# An antibody Fv against a Micrococcales ABM domain-containing protein

Target sequence: MPQPDVTVVRVVPQPGRTEAVLAVMREVVPIIHEEDGNLLYTVNVEANGDIWFVEKWASREHADRHGRESSVIPILVERTTHLMQGPPEIHSLVPVPIGGAKGAL

Starting Fv: VH: EVQLQQSGAELVKPGASVKLSCTASGFTYRYEFTHWVKQRPEQGLEWIGRIFPERGLTKYDPKFQGKATITADTSSNSAYLQLSSLTSEDTAVYYCSRSEWTPILAYWGQGTLVTVSA VL: DIQMTQSPSSLSASLGGKVTITCKASQDIERNLAWYQHKPGKGPRLLIHYASNLQPGIPSRFSGSGSGRDYSFSISNLEPEDIATYYCLQTLSLLTFGGGTKLEIK

Backbone model:
Amino acid sequence: MPQPDVTVVRVVPQPGRTEAVLAVMREVVPIIHEEDGNLLYTVNVEANGDIWFVEKWASREHADRHGRESSVIPILVERTTHLMQGPPEIHSLVPVPIGGAKGAL
Amino acid sequence: EVQLQQSGAELVKPGASVKLSCTASGFTYRYEFTHWVKQRPEQGLEWIGRIFPERGLTKYDPKFQGKATITADTSSNSAYLQLSSLTSEDTAVYYCSRSEWTPILAYWGQGTLVTVSA
Amino acid sequence: DIQMTQSPSSLSASLGGKVTITCKASQDIERNLAWYQHKPGKGPRLLIHYASNLQPGIPSRFSGSGSGRDYSFSISNLEPEDIATYYCLQTLSLLTFGGGTKLEIK
Repeated sequence: MPQPDVTVVRVVPQPGRTEAVLAVMREVVPIIHEEDGNLLYTVNVEANGDIWFVEKWASREHADRHGRESSVIPILVERTTHLMQGPPEIHSLVPVPIGGAKGAL
Repeated sequence: EVQLQQSGAELVKPGASVKLSCTASGFTYRYEFTHWVKQRPEQGLEWIGRIFPERGLTKYDPKFQGKATITADTSSNSAYLQLSSLTSEDTAVYYCSRSEWTPILAYWGQGTLVTVSA
Repeated sequence: DIQMTQSPSSLSASLGGKVTITCKASQDIERNLAWYQHKPGKGPRLLIHYASNLQPGIPSRFSGSGSGRDYSFSISNLEPEDIATYYCLQTLSLLTFGGGTKLEIK
């Protein structure tokens, strides 16, 4: 039985560009939610304007297929590359549920 | 740190084609672009185009559409520039560069001299 | 298609002096502009990105400023190692280099 994937991504928008990135994400995130194996895809803004994505996929294979095949990736390449200060910080994680529902994503 | 190694110098005849390579070593990101830049003798730098290797997505300066074809091989961490229908205007040093998601061209290869000679 | 006009095409300046190079874009490029140093036989060296952000390891005597269509790059306290050709690069849509500025130190 494949293990769920939890992926955390941090992006650092250029100064004053957080809302521009969010505008793009508002368009693409609903599409991501319909992708096979997406269990969670959330957008979170840090006080300094950095954006954190907390994602859960049914398996690592589903997360990898998102990167390889998703219709949103070309949109993100076209519309966000000039809005960022640097690379996304990407962490692919193996969940370790502790306790009941409160210890699981 | 990323290091970029480009293929060796080329001496080619007009009308031929040439394919240049750029291989990265060291740490690389999943979401990287490879760019190609041309410098003719006593001329400035010209951006040719880029590739997003994960999806094979390319963009070119209009001046190089039909002249340049950029490809990549993610398994070998390599990118390629093919130049077709060579003329004396194609005699130049060609650089590869890597950027992450943003087009910050921080890492550069050593350059490859292409000489087109009758 | 975004055009970049870089001025001047060449400069001559004294050690310890200051020089300023400008780039003007054909449209608002939203501070998506970088500055590069290029010496013969080597790949270009990134100095500044996003108009004013100094790259790690680049001395603070290099600086950049500007917004919209108009951008400036300055080197203060000129040193012999600063002999090079300098380029701006717009990164908003496609990438376009300015024509370059050849700096000589007399």

The site spans a largely helical stretch of the target from G67 to H82, the M84–P88 loop, strand residue I90, and a patch formed by Q14, P15 and R17. HC and LC mark the antibody's heavy and light chains, each numbered sequentially. All structures and statements about binding here come from computation, not experiment.

## CDR-H3 and the light chain

The first step is HC T102D/LC L92M. HC T102 rests on target M84, Q85 and G86, and LC L92 on target H82. Computed binding goes down, and no reliable pose emerges. Aspartate may be costly to bury against an uncharged loop, but the two mutations cannot be separated.

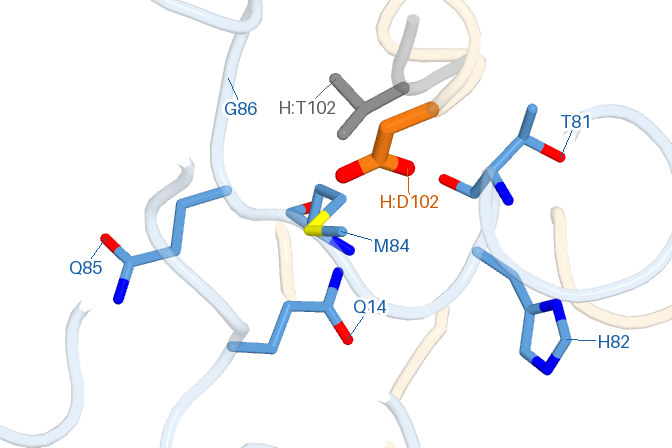
HC T102D overlaid on the earlier pose near target M84, Q85 and G86, with the old side chain gray, the new one orange and target residues blue. The close-ups each come from a single predicted structure, whose polar contacts are dashed; the text follows the consensus of the predictions, so the two can differ.

LC Y50T replaces a CDR-L2 ring that lies against target Q14 and P15. Computed binding goes down. The complex becomes uncertain, perhaps because threonine is too short to cover the proline.

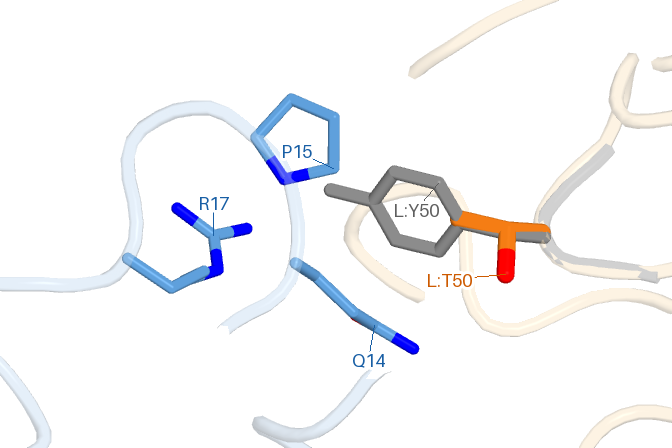
LC Y50T overlaid on the earlier pose, with target Q14, P15 and R17.

LC Y50D puts an acid in place of the same ring. Computed binding again goes down, without a dependable pose. Any attraction to nearby target R17 apparently fails to replace the aromatic packing.

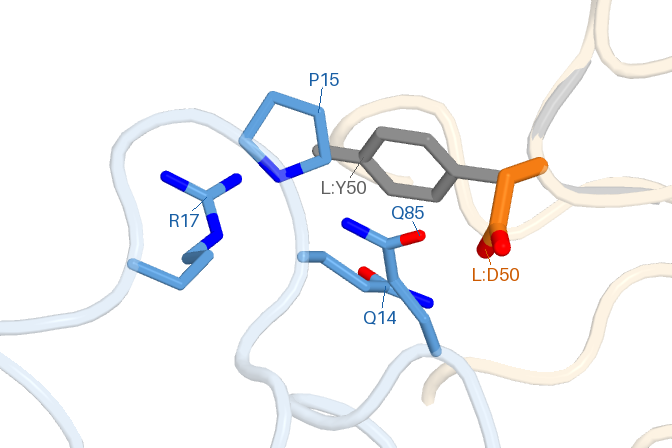
LC Y50D overlaid on the earlier pose, with target Q14, P15 and R17.

## CDR-H2, CDR-L2 and CDR-H1

HC R55 hydrogen-bonds to the backbone of target R68 and S70 and lies along R68, E69, I73 and P74. With HC R55N, computed binding goes down. The model cannot place the variant with confidence; asparagine probably lacks the reach to span these residues.

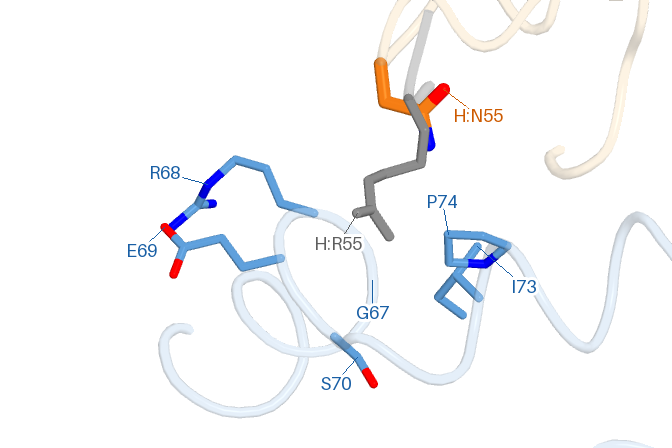
HC R55N overlaid on the earlier pose, with target R68, E69, S70, I73 and P74.

LC Y50F removes only the hydroxyl from the ring on target Q14 and P15. Computed binding is essentially unchanged, and the current lead keeps tyrosine. Phenylalanine holds both contacts and adds target Q85, suggesting that the ring matters more than its hydroxyl.

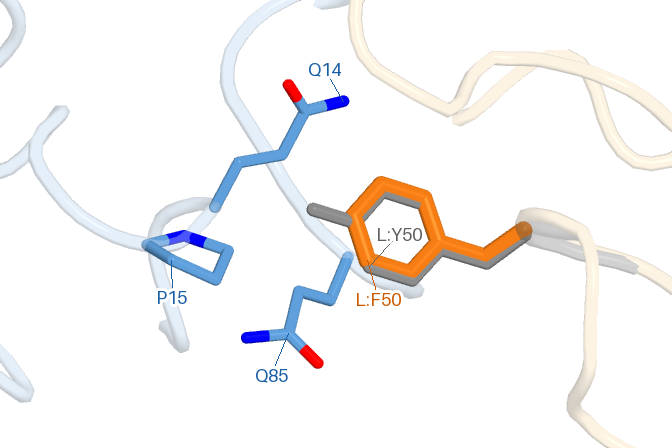
LC Y50F with target Q14, P15 and Q85, the old binder overlaid on the new pose.

HC Y31E alters the CDR-H1 residue covering target I90. Computed binding goes down, leaving no trustworthy pose. A carboxylate is likely a poor partner for this hydrocarbon side chain.

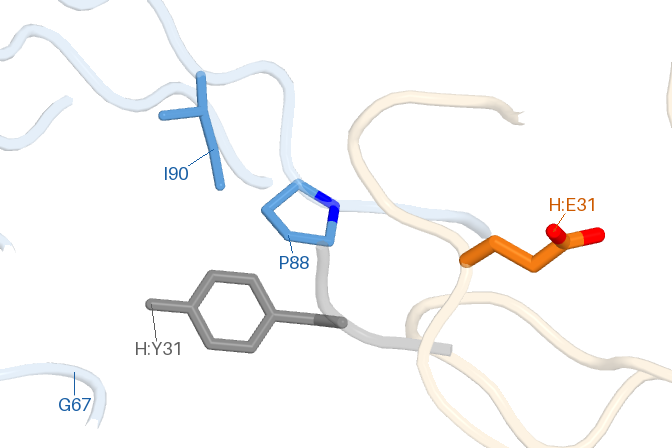
HC Y31E overlaid on the earlier pose, with target G67, P88 and I90.

HC R30I changes an arginine that only grazes target A63 and D64. Computed binding goes up sharply, and the variant becomes the current lead. Isoleucine itself merely brushes target I90, but HC Y29 now meets target P88 and hydrogen-bonds to its backbone, while HC Y31 bonds to the backbone of target G67. HC F33 loses target T81, and HC R55 loses target R68. The benefit seems indirect, with CDR-H1 settling into a better fit.

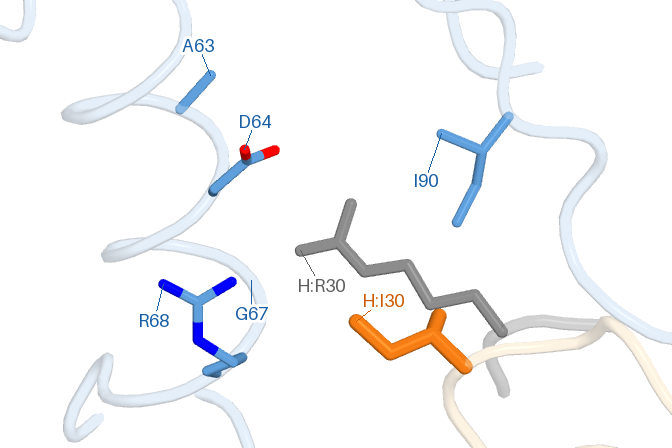
HC R30I with target A63, D64, G67, R68 and I90.

## CDR-H2 and neighbouring loops

HC E54L replaces a glutamate that leans on target R68 without a modelled salt bridge. Computed binding goes up, so the current lead now carries HC R30I/E54L. Leucine keeps the contact, and HC F33 regains target T81. A compact nonpolar group may suit the arginine's aliphatic stem better than a charge does.

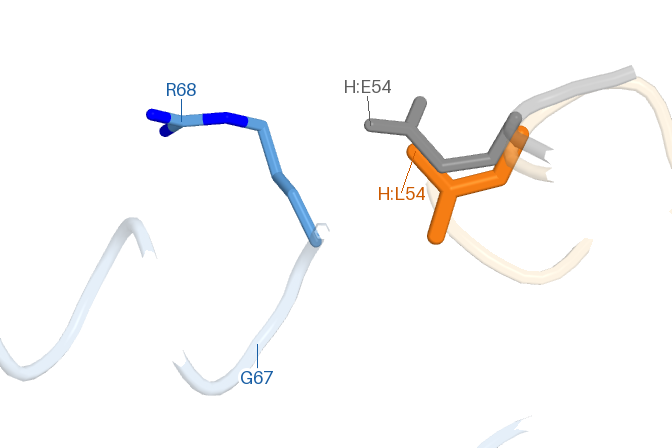
HC E54L with target G67 and R68.

The next step is HC L57M/LC N32F. HC L57 sits on target P74 and V77, while LC N32 hardly reaches target H82. Computed binding goes down steeply. Methionine adds target E78 and phenylalanine packs against target Q14 and H82, but HC R55 loses target E69 and LC L92 loses target H82. The larger residues may displace useful neighbours, though neither can be blamed alone.

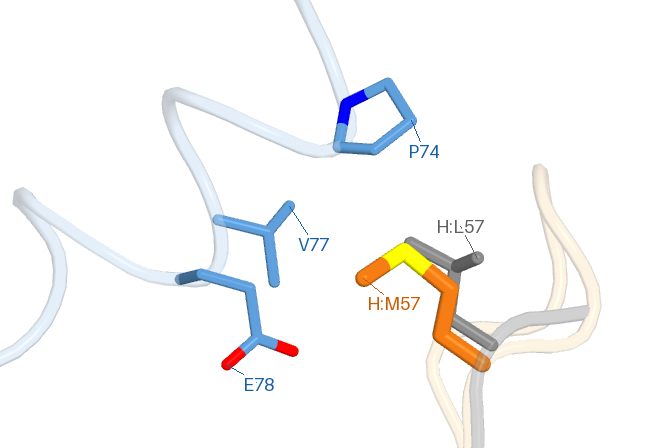
HC L57M with target P74, V77 and E78.

HC E100P alters a CDR-H3 residue touching target P87. Computed binding goes down by a wide margin. Proline retains that contact, and CDR-H2 even gains some with target G67 and R68, but HC Y31 loses its bond to target G67 and HC W101 leaves target M84. Proline's constrained backbone may distort the loop.

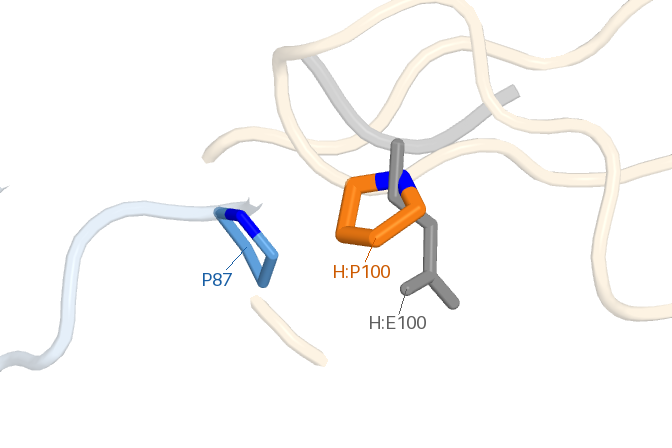
HC E100P with target P87.

HC L54Y enlarges the side chain resting on target R68. Computed binding goes down. Tyrosine still meets R68, and contacts appear elsewhere with target Q14, I73 and I90, yet HC F33 loses target T81 and HC F52 loses target V77. The extra bulk plausibly loosens these rings' hold on the helix.

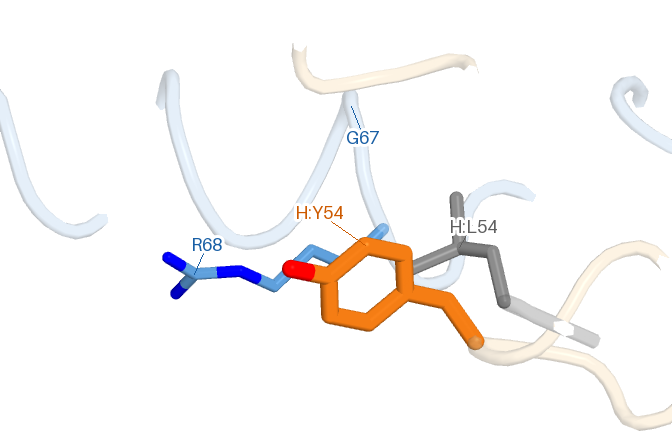
HC L54Y with target G67 and R68.

## Across CDR-H1, CDR-H3 and CDR-L1

HC E32Y/T102V pairs a position lacking steady target contact with the threonine now on target M84 and G86. Computed binding goes up, and both mutations join the current lead. HC Y32 still makes no stable contact, while HC V102 covers target M84, Q85 and G86. Swapping a hydroxyl for a methyl may favor packing here, but an indirect contribution from HC Y32 is also possible.

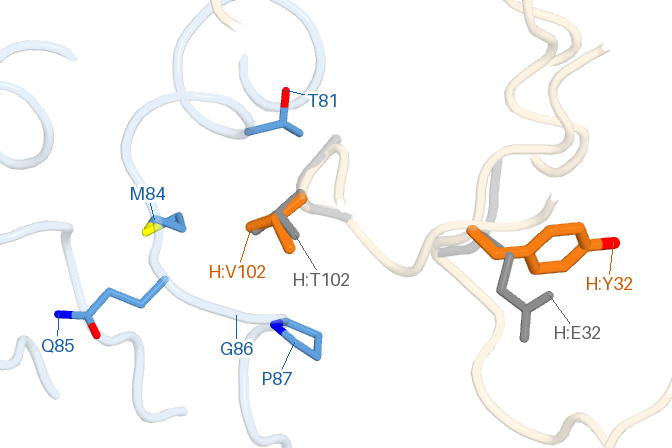
HC E32Y/T102V with target M84, Q85, G86 and P87.

HC I30R/LC E30D restores arginine where isoleucine now skims target G67 and R68, and shortens the glutamate salt-bridged to target R17. Computed binding goes down heavily, with no credible pose. Undoing HC R30I could account for this, although aspartate may also fall short of R17.

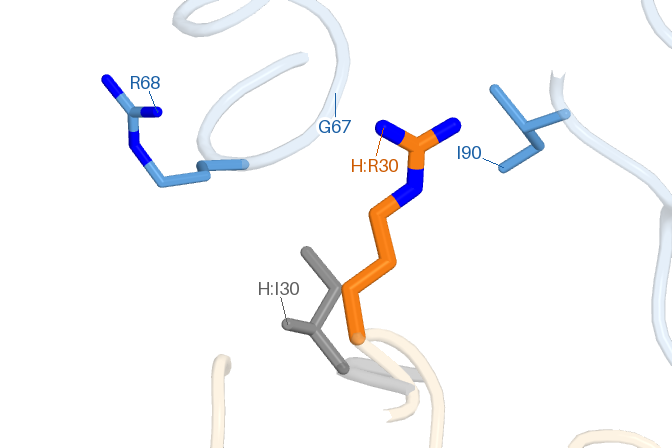
HC I30R overlaid on the earlier pose, with target G67, R68 and I90.

## Heavy-chain contacts with the helical stretch and loop

HC R55D reverses the charge of a residue that packs against target E69 and P74 and bonds to the backbone of target S70. Computed binding goes down markedly. Aspartate scarcely reaches P74, and the pose shifts. Despite new contacts with target P74, T81 and Q85, HC Y29 and Y31 lose their hydrogen bonds to the target backbone. As with asparagine, reach is probably lacking, and repulsion from target E69 may add to the cost.

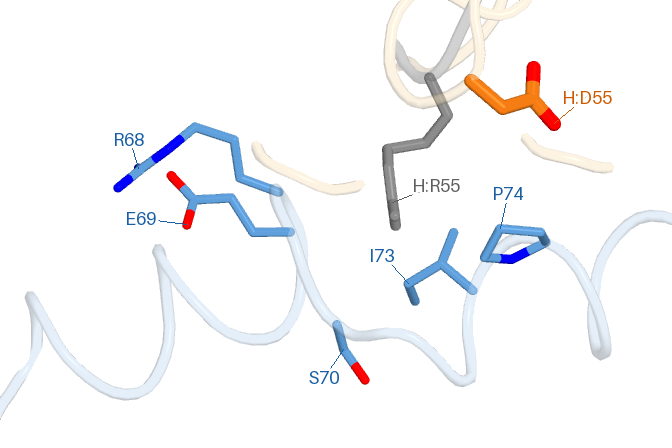
HC R55D with target R68, E69, S70, I73 and P74.

HC Y29I replaces the tyrosine that lies on target P87 and bonds to the backbone of target P88. Computed binding goes down a long way, and the pose is unresolved. Isoleucine offers neither a flat ring nor a side-chain hydrogen bond, and either could matter.

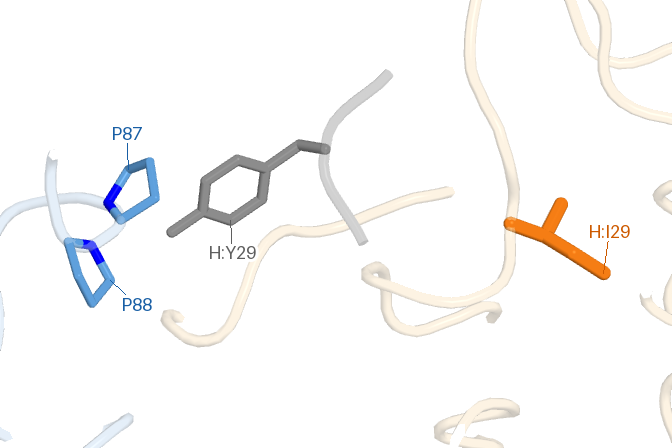
HC Y29I overlaid on the earlier pose, with target P87 and P88.

HC F52S removes the ring covering target I73 and V77. Computed binding goes down strongly. No convincing complex is predicted, probably because small, polar serine leaves this hydrophobic patch uncovered.

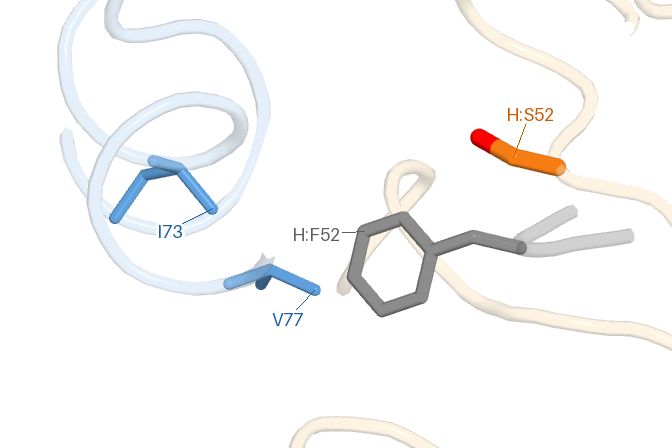
HC F52S overlaid on the earlier pose, with target I73 and V77.

## The resulting interface

The best design carries HC R30I/E32Y/E54L/T102V with an unchanged LC. Its interface is confidently modelled, and its computed binding is far above that of the start.

Final Fv: VH: EVQLQQSGAELVKPGASVKLSCTASGFTYIYYFTHWVKQRPEQGLEWIGRIFPLRGLTKYDPKFQGKATITADTSSNSAYLQLSSLTSEDTAVYYCSRSEWVPILAYWGQGTLVTVSA VL: DIQMTQSPSSLSASLGGKVTITCKASQDIERNLAWYQHKPGKGPRLLIHYASNLQPGIPSRFSGSGSGRDYSFSISNLEPEDIATYYCLQTLSLLTFGGGTKLEIK

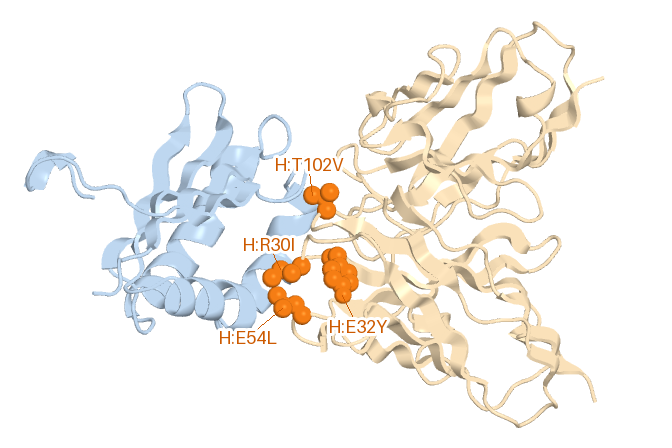
The whole final complex, with the target pale blue, the binder pale orange and side chains that differ from the start as orange spheres.

The predictions favor aromatic cover for the target's nonpolar surfaces: HC Y29 on P87, HC Y31 on I90, HC F52 on I73 and V77, and tyrosine or phenylalanine at LC 50 on Q14 and P15. They favor the long HC R55 beside target E69 and S70, and compact hydrophobic residues at HC 30 and 54. HC V102 suits the target's M84–G86 stretch in the model, though it is tested only alongside HC Y32.

HC F33 and W101 on the target's V77–T81 face, and the salt bridges from HC K59 to target E78 and LC E30 to target R17, also carry the modelled interface, but none is varied alone. The predictions argue against trading the tested rings for small or acidic residues, shortening HC R55, or placing tyrosine at HC 54 or proline at HC 100. Added contacts do not ensure better computed binding when established ones are lost.